User: The target is an HTH marR-type domain-containing protein from Candidatus Thorarchaeota.

Target sequence: MAFQLPGSALVVLRSLARSGPMSPKEITSTTKLPPRTVSSAIKRLSRLRLLRRVPDLQDMRKCLYGPNLEVAKEMVTKYGSDSMVAVQLSLILAVR

Starting nanobody, numbered sequentially along the chain: EVQLVESGGGLVQAGGSLRLSCVASGIFPNLNDAAWYRQPPGNERDWVATIEGDDTYYADSVKGRFTVSRDNAKNTLYLQMNSLEPEDTATYYCWDLIRDIWGQGTLVTVSS

Predicted starting complex, target first:
């Protein structure tokens, strides 16, 4: 099967690209995905290096996640623009 | 461009059943990873069910009564709703998780 991200992982990554760094709780409330789905998406995205950890200036013990758009660009190049994952990530990169 | 159109909503008595459809059309209208959400009158849009690959997931409030499925040949997502309750009254929306596209919704009204 061709390499691709699950739809829920794309939802999480897209919400981070659109809204900026968020905690898992904020991602859950923003995406309206179930909390377990958000947790699984974060793990998947982190393993692919598509997330970066961002300190929360109001609570330094809390972990915010942001998108790693540089890794997303690298993956588009690595897998080629016609690959499924490159199409998925190109949509994320278009969000701003 | 892909469009999603929900259909199958309507008025049904409590205890009844409806099957909602969400048809994807346009260029490359595959509907692989998708979800149903609903918005009750005067409330926020709530998650109902997700299909992601071969996996299905349900909100606790609908588990055992609703079934999400997909017909890849028809590019159609279905929501079979059984044992409907007045609390299921809402506008139901189809969401393509990959393309981030929503349909315009189909209204379900469950009367007692």
């Amino acid at each position: 099967m061709a390499f691709q991200l699950p739809g829920s992982a794309l939802v999480v990554l897209r919400s981070l690209a659109r809204s900026g760094p968020m905690s898992p709780k904020e991602i859950t409330s923003t995406t309206k995905l179930p909390p377990r789905t958000v947790s699984s998406a974060i793990k998947r995205l982190s393993r692919l290096r598509l997330l970066r950890r961002v300190p929360d200036l109001q609570d330094m013990r809390k972990c915010l996640y942001g998108p790693n758009l540089e890794v997303a660009k690298e993956m588009v190049t690595k897998y080629g623009s016609d690959s499924m994952v490159a199409v998925q990530l190109s949509l994320i990169l278009a969000v701003r | 461009e892909v469009q999603l159109v929900e259909s199958g909503g309507g008025l049904v008595q409590a205890g009844g059943s409806l099957r909602l459809s969400c048809v994807a059309s346009g260029i490359f209208p595959n509907l692989n990873d998708a979800a149903w959400y609903r918005q009750p009158p005067g409330n926020e849009r709530d998650w109902v069910a997700t299909i992601e690959g071969d996996d299905t997931y349900y909100a606790d409030s609908v588990k055992g009564r609703f079934t999400v499925s997909r017909d890849n040949a028809k590019n159609t997502l279905y929501l079979q709703m059984n044992s409907l309750e007045p609390e299921d009254t809402a506008t139901y929306y189809c969401w393509d998780l990959i393309r981030d596209i929503w349909g315009q919704g189909t209204l379900v009204t469950v009367s007692s």

Reply: All structures and outcomes here are predictions from a structural model, plausible but not verified by measurement.

User: The first mutant is Leu97Val, in the nanobody's CDR3. Leu97 rests against the target's Gly7 and Val11, and its backbone hydrogen-bonds to Arg14. What happens?

Reply: Predicted affinity is much lower, and the model cannot place the nanobody reliably. Valine is shorter and branches nearer the backbone, so it may not reach the target's helix as leucine does.

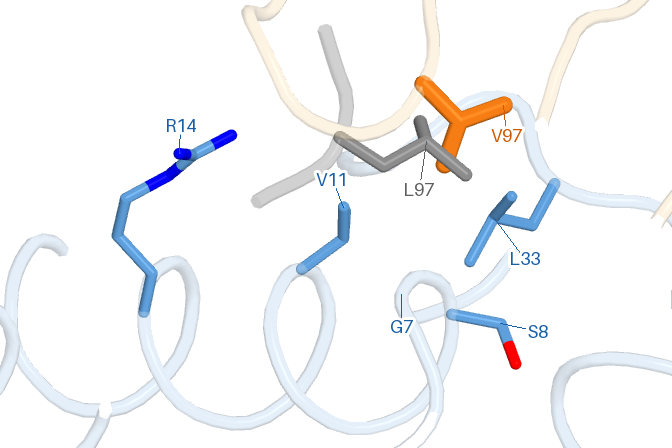
Leu97Val near the target's Gly7, Val11 and Arg14, with the old side chain gray, the new one orange and target residues blue. The close-ups each come from a single predicted structure, whose polar contacts are dashed; a bond that most other predictions lack is treated as absent in the text.

User: What about Ile98Leu with Asp100Asn? In CDR3, Ile98 touches the target's Leu10 and makes a backbone hydrogen bond to Arg14. Asp100 lies against Arg14 and forms salt bridges with it and Arg18.

Reply: The pair is expected to hurt badly, and no dependable complex emerges. Losing the negative charge beside those arginines could matter, as could reshaping position 98, but the effects cannot be separated.

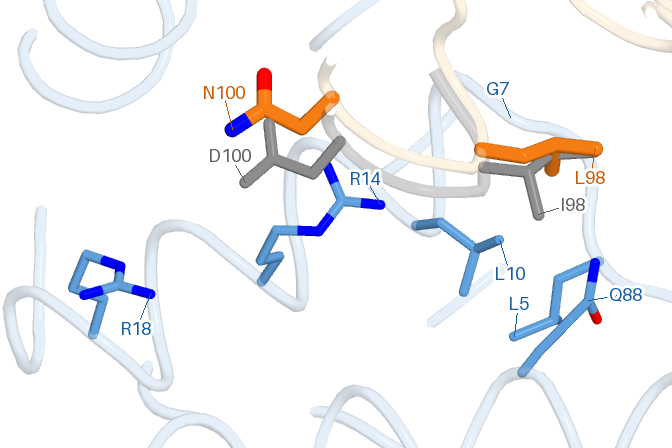
Ile98Leu and Asp100Asn near the target's Leu10, Arg14 and Arg18.

User: And Leu97Phe, which puts an aromatic ring where leucine meets the target's Gly7 and Val11?

Reply: The modelled interaction gets far weaker, with the binding position uncertain. Phenylalanine is hydrophobic too, but its broad, rigid ring probably fits poorly so close to the helix.

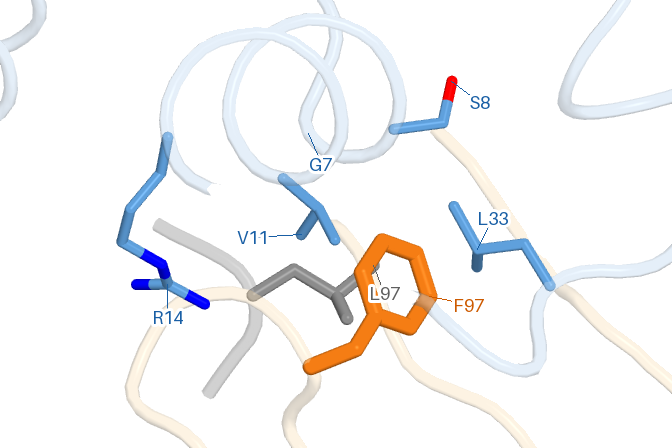
Leu97Phe beside the target's Gly7, Ser8 and Val11.

User: Trp95, also in CDR3, leans on the target's Val11. How does Trp95Leu fare?

Reply: Predicted binding is sharply reduced. There is no trustworthy arrangement to read contacts from, but leucine may be too short to span the gap to the target.

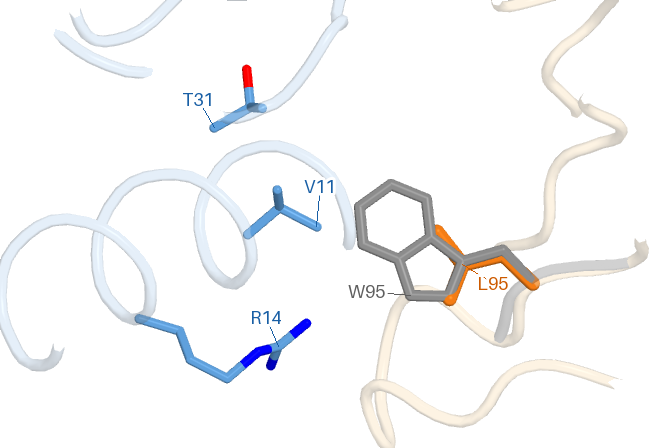
Trp95Leu overlaid on the earlier design's pose, with the target's Val11, Arg14 and Thr31.

User: In CDR1, Asp33 touches the target's Gly7 and hydrogen-bonds to its backbone. What does Asp33Gly do?

Reply: It is expected to reduce affinity greatly, and the model finds no convincing fit. Gly7 starts a helix, where exposed backbone NH groups welcome a well-placed carboxylate. Removing the side chain presumably gives up that anchor.

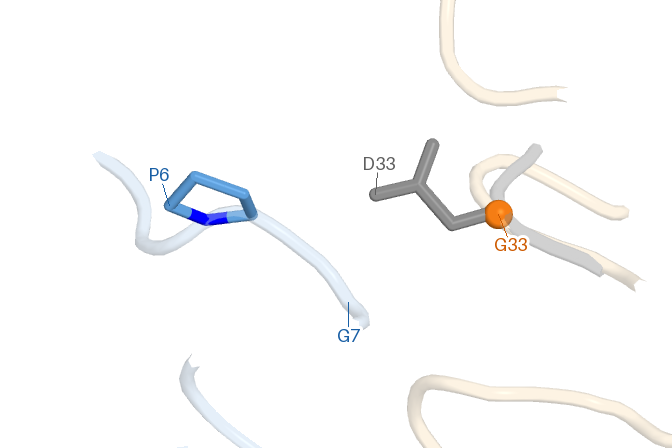
Asp33Gly overlaid on the earlier design's pose, with the target's Pro6 and Gly7.

User: Glu52, in CDR2, hydrogen-bonds to the backbone of the target's Gly7 and Ser8, and to the Ser8 side chain. What about Glu52Arg?

Reply: Predicted affinity is far lower, with no reliable docking. Arginine cannot accept those backbone hydrogen bonds, and its charge likely clashes with the partially positive start of the helix.

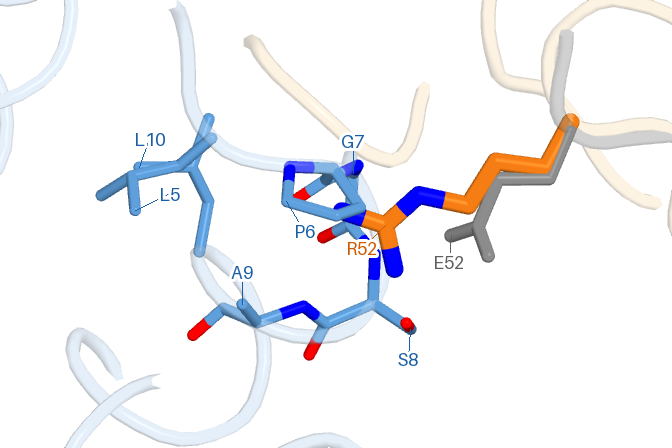
Glu52Arg overlaid on the earlier design's pose, near the target's Gly7 and Ser8.

User: Suppose Asp33Glu is combined with Asp100Arg, changing both the contact with the target's Gly7 and the salt bridges to Arg14 and Arg18?

Reply: The modelled interaction gets much weaker, and the placement becomes doubtful. Glutamate could overshoot Gly7, and the new arginine could repel the target's arginines. Either or both may be responsible.

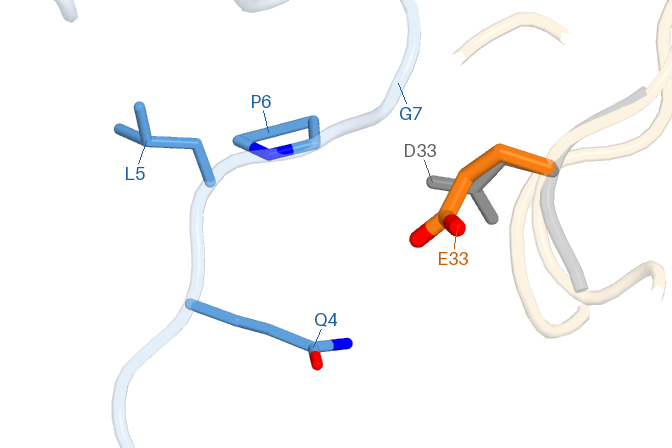
The Asp33Glu substitution overlaid on the earlier design's pose, near the target's Pro6 and Gly7.

User: How about Leu97Asn, a polar replacement for the leucine against the target's Gly7 and Val11?

Reply: This mutant is expected to hurt substantially, and it yields no credible complex. Asparagine has roughly leucine's shape, but burying its amide against a nonpolar patch is probably costly.

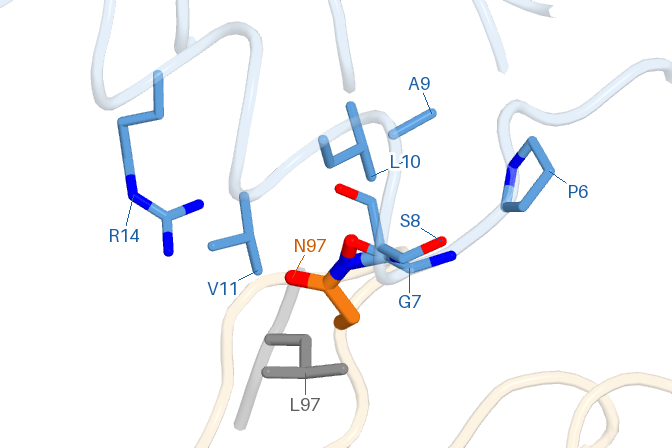
Leu97Asn among the target's Gly7, Ser8, Val11 and Arg14.

User: And Trp95Ile, in place of the ring touching the target's Val11?

Reply: Predicted binding is again greatly reduced, without a dependable structure. Like leucine, isoleucine may lack the reach, which suggests that hydrophobicity alone is not enough here. The starting nanobody remains the best design so far.

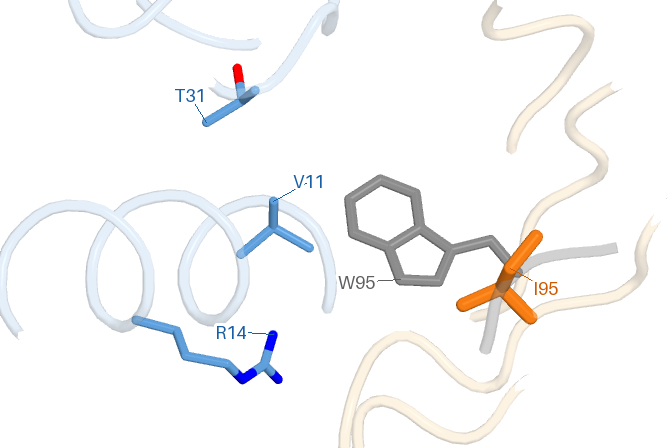
Trp95Ile near the target's Val11, Arg14 and Thr31.

User: What about Ile98Ser with Arg99Trp in CDR3? Ile98 contacts the target's Leu10 and, through its backbone, Arg14. Arg99 has no consistent partner on the target.

Reply: Predicted affinity is higher, so this becomes the best design so far. Ser98 loses the Leu10 contact but keeps the backbone bond to Arg14. Trp99 settles against the target's Met84, Val87, Gln88 and Leu91, and the nanobody's Leu97 now also touches Ser8. Covering that mostly hydrophobic helix face with a large ring is a plausible explanation, though neither substitution appears alone, so the credit cannot be assigned.

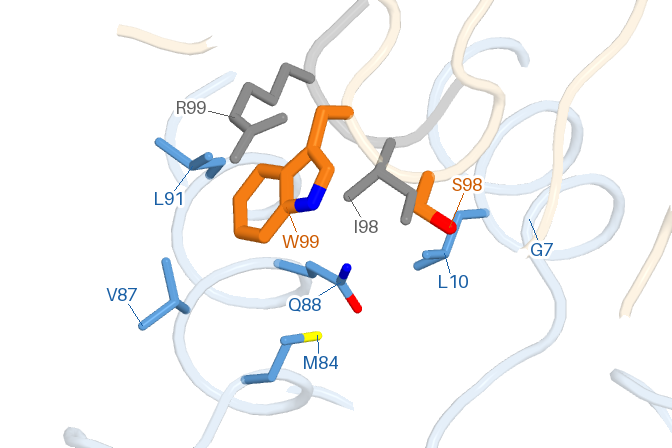
Ile98Ser and Arg99Trp with the target's Leu10, Met84, Val87, Gln88 and Leu91.

User: With Ser98 and Trp99 carried forward, Leu97 sits against the target's Gly7, Ser8 and Val11. What does Leu97Arg do?

Reply: It is expected to reduce affinity severely, and the model settles on no clear binding position. A long, charged side chain probably suits this snug spot poorly. Together with valine, phenylalanine and asparagine, it suggests that both leucine's shape and its nonpolar character matter.

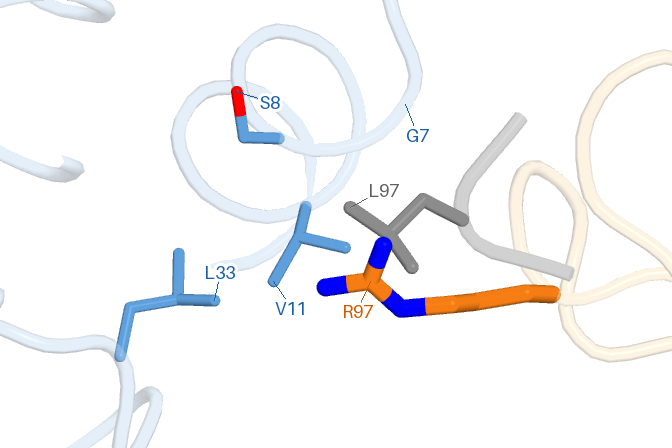
Leu97Arg near the target's Gly7, Ser8, Val11 and Leu33.

User: In the best design so far, Asp100 lies against the target's Arg14. How does Asp100Pro compare?

Reply: The modelled interaction gets far weaker, leaving the complex poorly defined. Proline removes the negative charge near Arg14 and restricts the backbone, which may distort CDR3 right beside Trp99.

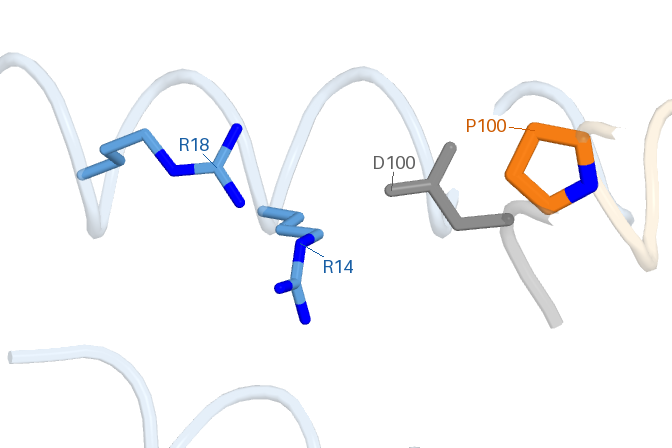
Asp100Pro with the target's Arg14 and Arg18.

User: Tyr57, in CDR2, makes no lasting contact with the target. What happens with Tyr57Asp?

Reply: Predicted binding is improved. Asp57 forms a salt bridge with the target's Arg36, so the gain likely comes from giving an unused position a complementary charge. It joins Ser98 and Trp99 in the best design so far.

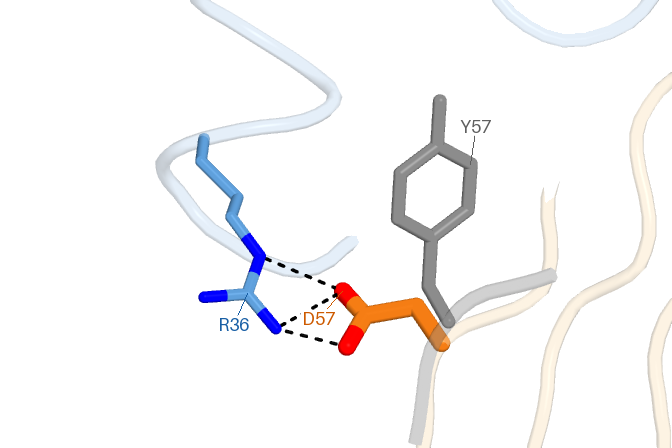
Tyr57Asp beside the target's Arg36.

User: In that design, Glu52 hydrogen-bonds to the backbone and side chain of the target's Ser8. What about Glu52Asn?

Reply: Predicted affinity is much lower. Asn52 no longer engages the target in any consistent way. It is shorter and neutral, so this result and the one for arginine suggest that the helix start needs a carboxylate with enough reach.

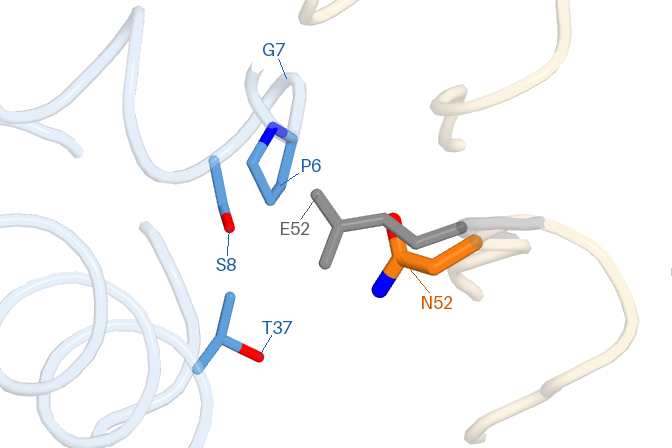
Glu52Asn near the target's Pro6, Gly7, Ser8 and Thr37.

User: Trp95 touches the target's Val11 and Leu33 in the best design so far. How does Trp95Arg fare?

Reply: It is expected to enhance affinity, and it is carried forward. Arg95 gives up those nonpolar contacts and hydrogen-bonds to the backbone of the target's Thr31. Elsewhere on the nanobody, Glu52 regains its bond to the Gly7 backbone and Asp100 now touches Val11. Arginine probably supplies the reach that leucine and isoleucine lack, along with a donor for a backbone carbonyl at the end of a helix.

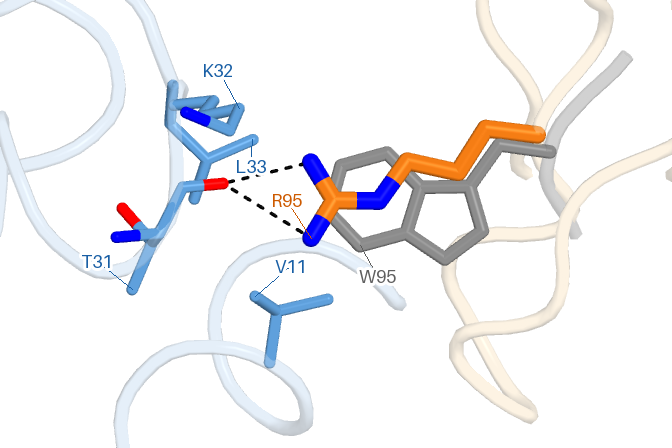
Trp95Arg with the target's Val11, Thr31, Lys32 and Leu33.

User: And Arg95Asp, replacing the arginine that bonds to the target's Thr31?

Reply: The modelled interaction gets much weaker. Asp95 finds no stable partner, and Asp100 loses its contact with Val11. The nanobody's Glu44 gains a salt bridge to Lys32 and Leu97 a backbone bond to Arg14, but these evidently do not compensate. Aspartate is short and cannot donate a hydrogen bond to the Thr31 carbonyl, which likely explains the loss. Arg95 stays.

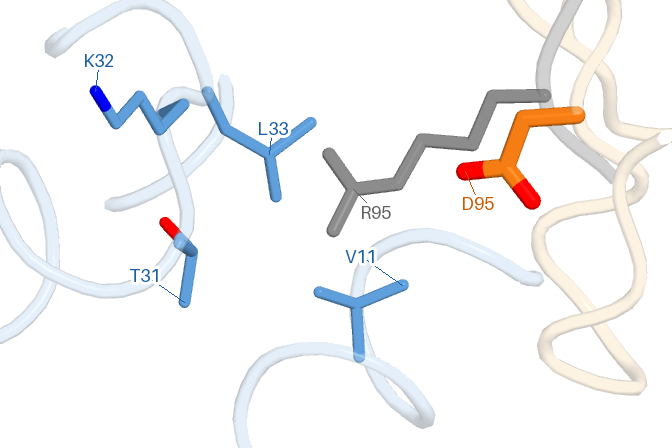
Arg95Asp with the target's Val11, Thr31, Lys32 and Leu33.

User: Which design is best overall?

Reply: The one carrying Tyr57Asp, Trp95Arg, Ile98Ser and Arg99Trp. Its predicted binding is greatly improved over the start, and the model is confident of its interface.

Final sequence: EVQLVESGGGLVQAGGSLRLSCVASGIFPNLNDAAWYRQPPGNERDWVATIEGDDTDYADSVKGRFTVSRDNAKNTLYLQMNSLEPEDTATYYCRDLSWDIWGQGTLVTVSS

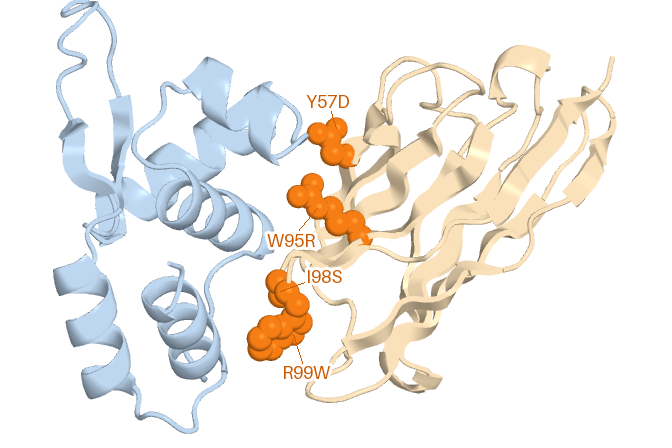
The final complex, with the target pale blue, the nanobody pale orange and the side chains that differ from the start as orange spheres.

User: What does this target want from a binder?

Reply: The predictions favor acidic side chains at the start of the target's Gly7 helix, supplied by the nanobody's Asp33 and Glu52, and another at position 57 to pair with Arg36. In CDR3, they favor leucine at 97 against Gly7 and Val11, a long hydrogen-bond donor at 95 reaching Thr31, and aspartate at 100 beside Val11 and Arg14. Serine at 98, whose backbone bonds to Arg14, is favored together with tryptophan at 99, which covers Met84, Val87, Gln88 and Leu91.

Unchanged nanobody residues complete the modelled interface: Phe28 meets the target's Met84, Tyr37 meets Lys32, Trp47 meets Pro34, and the Tyr58 backbone bonds to Arg36.

The predictions argue against removing the carboxylate at 33 or 52, shorter side chains at 95, proline at 100, and changing the size, shape or polarity of Leu97.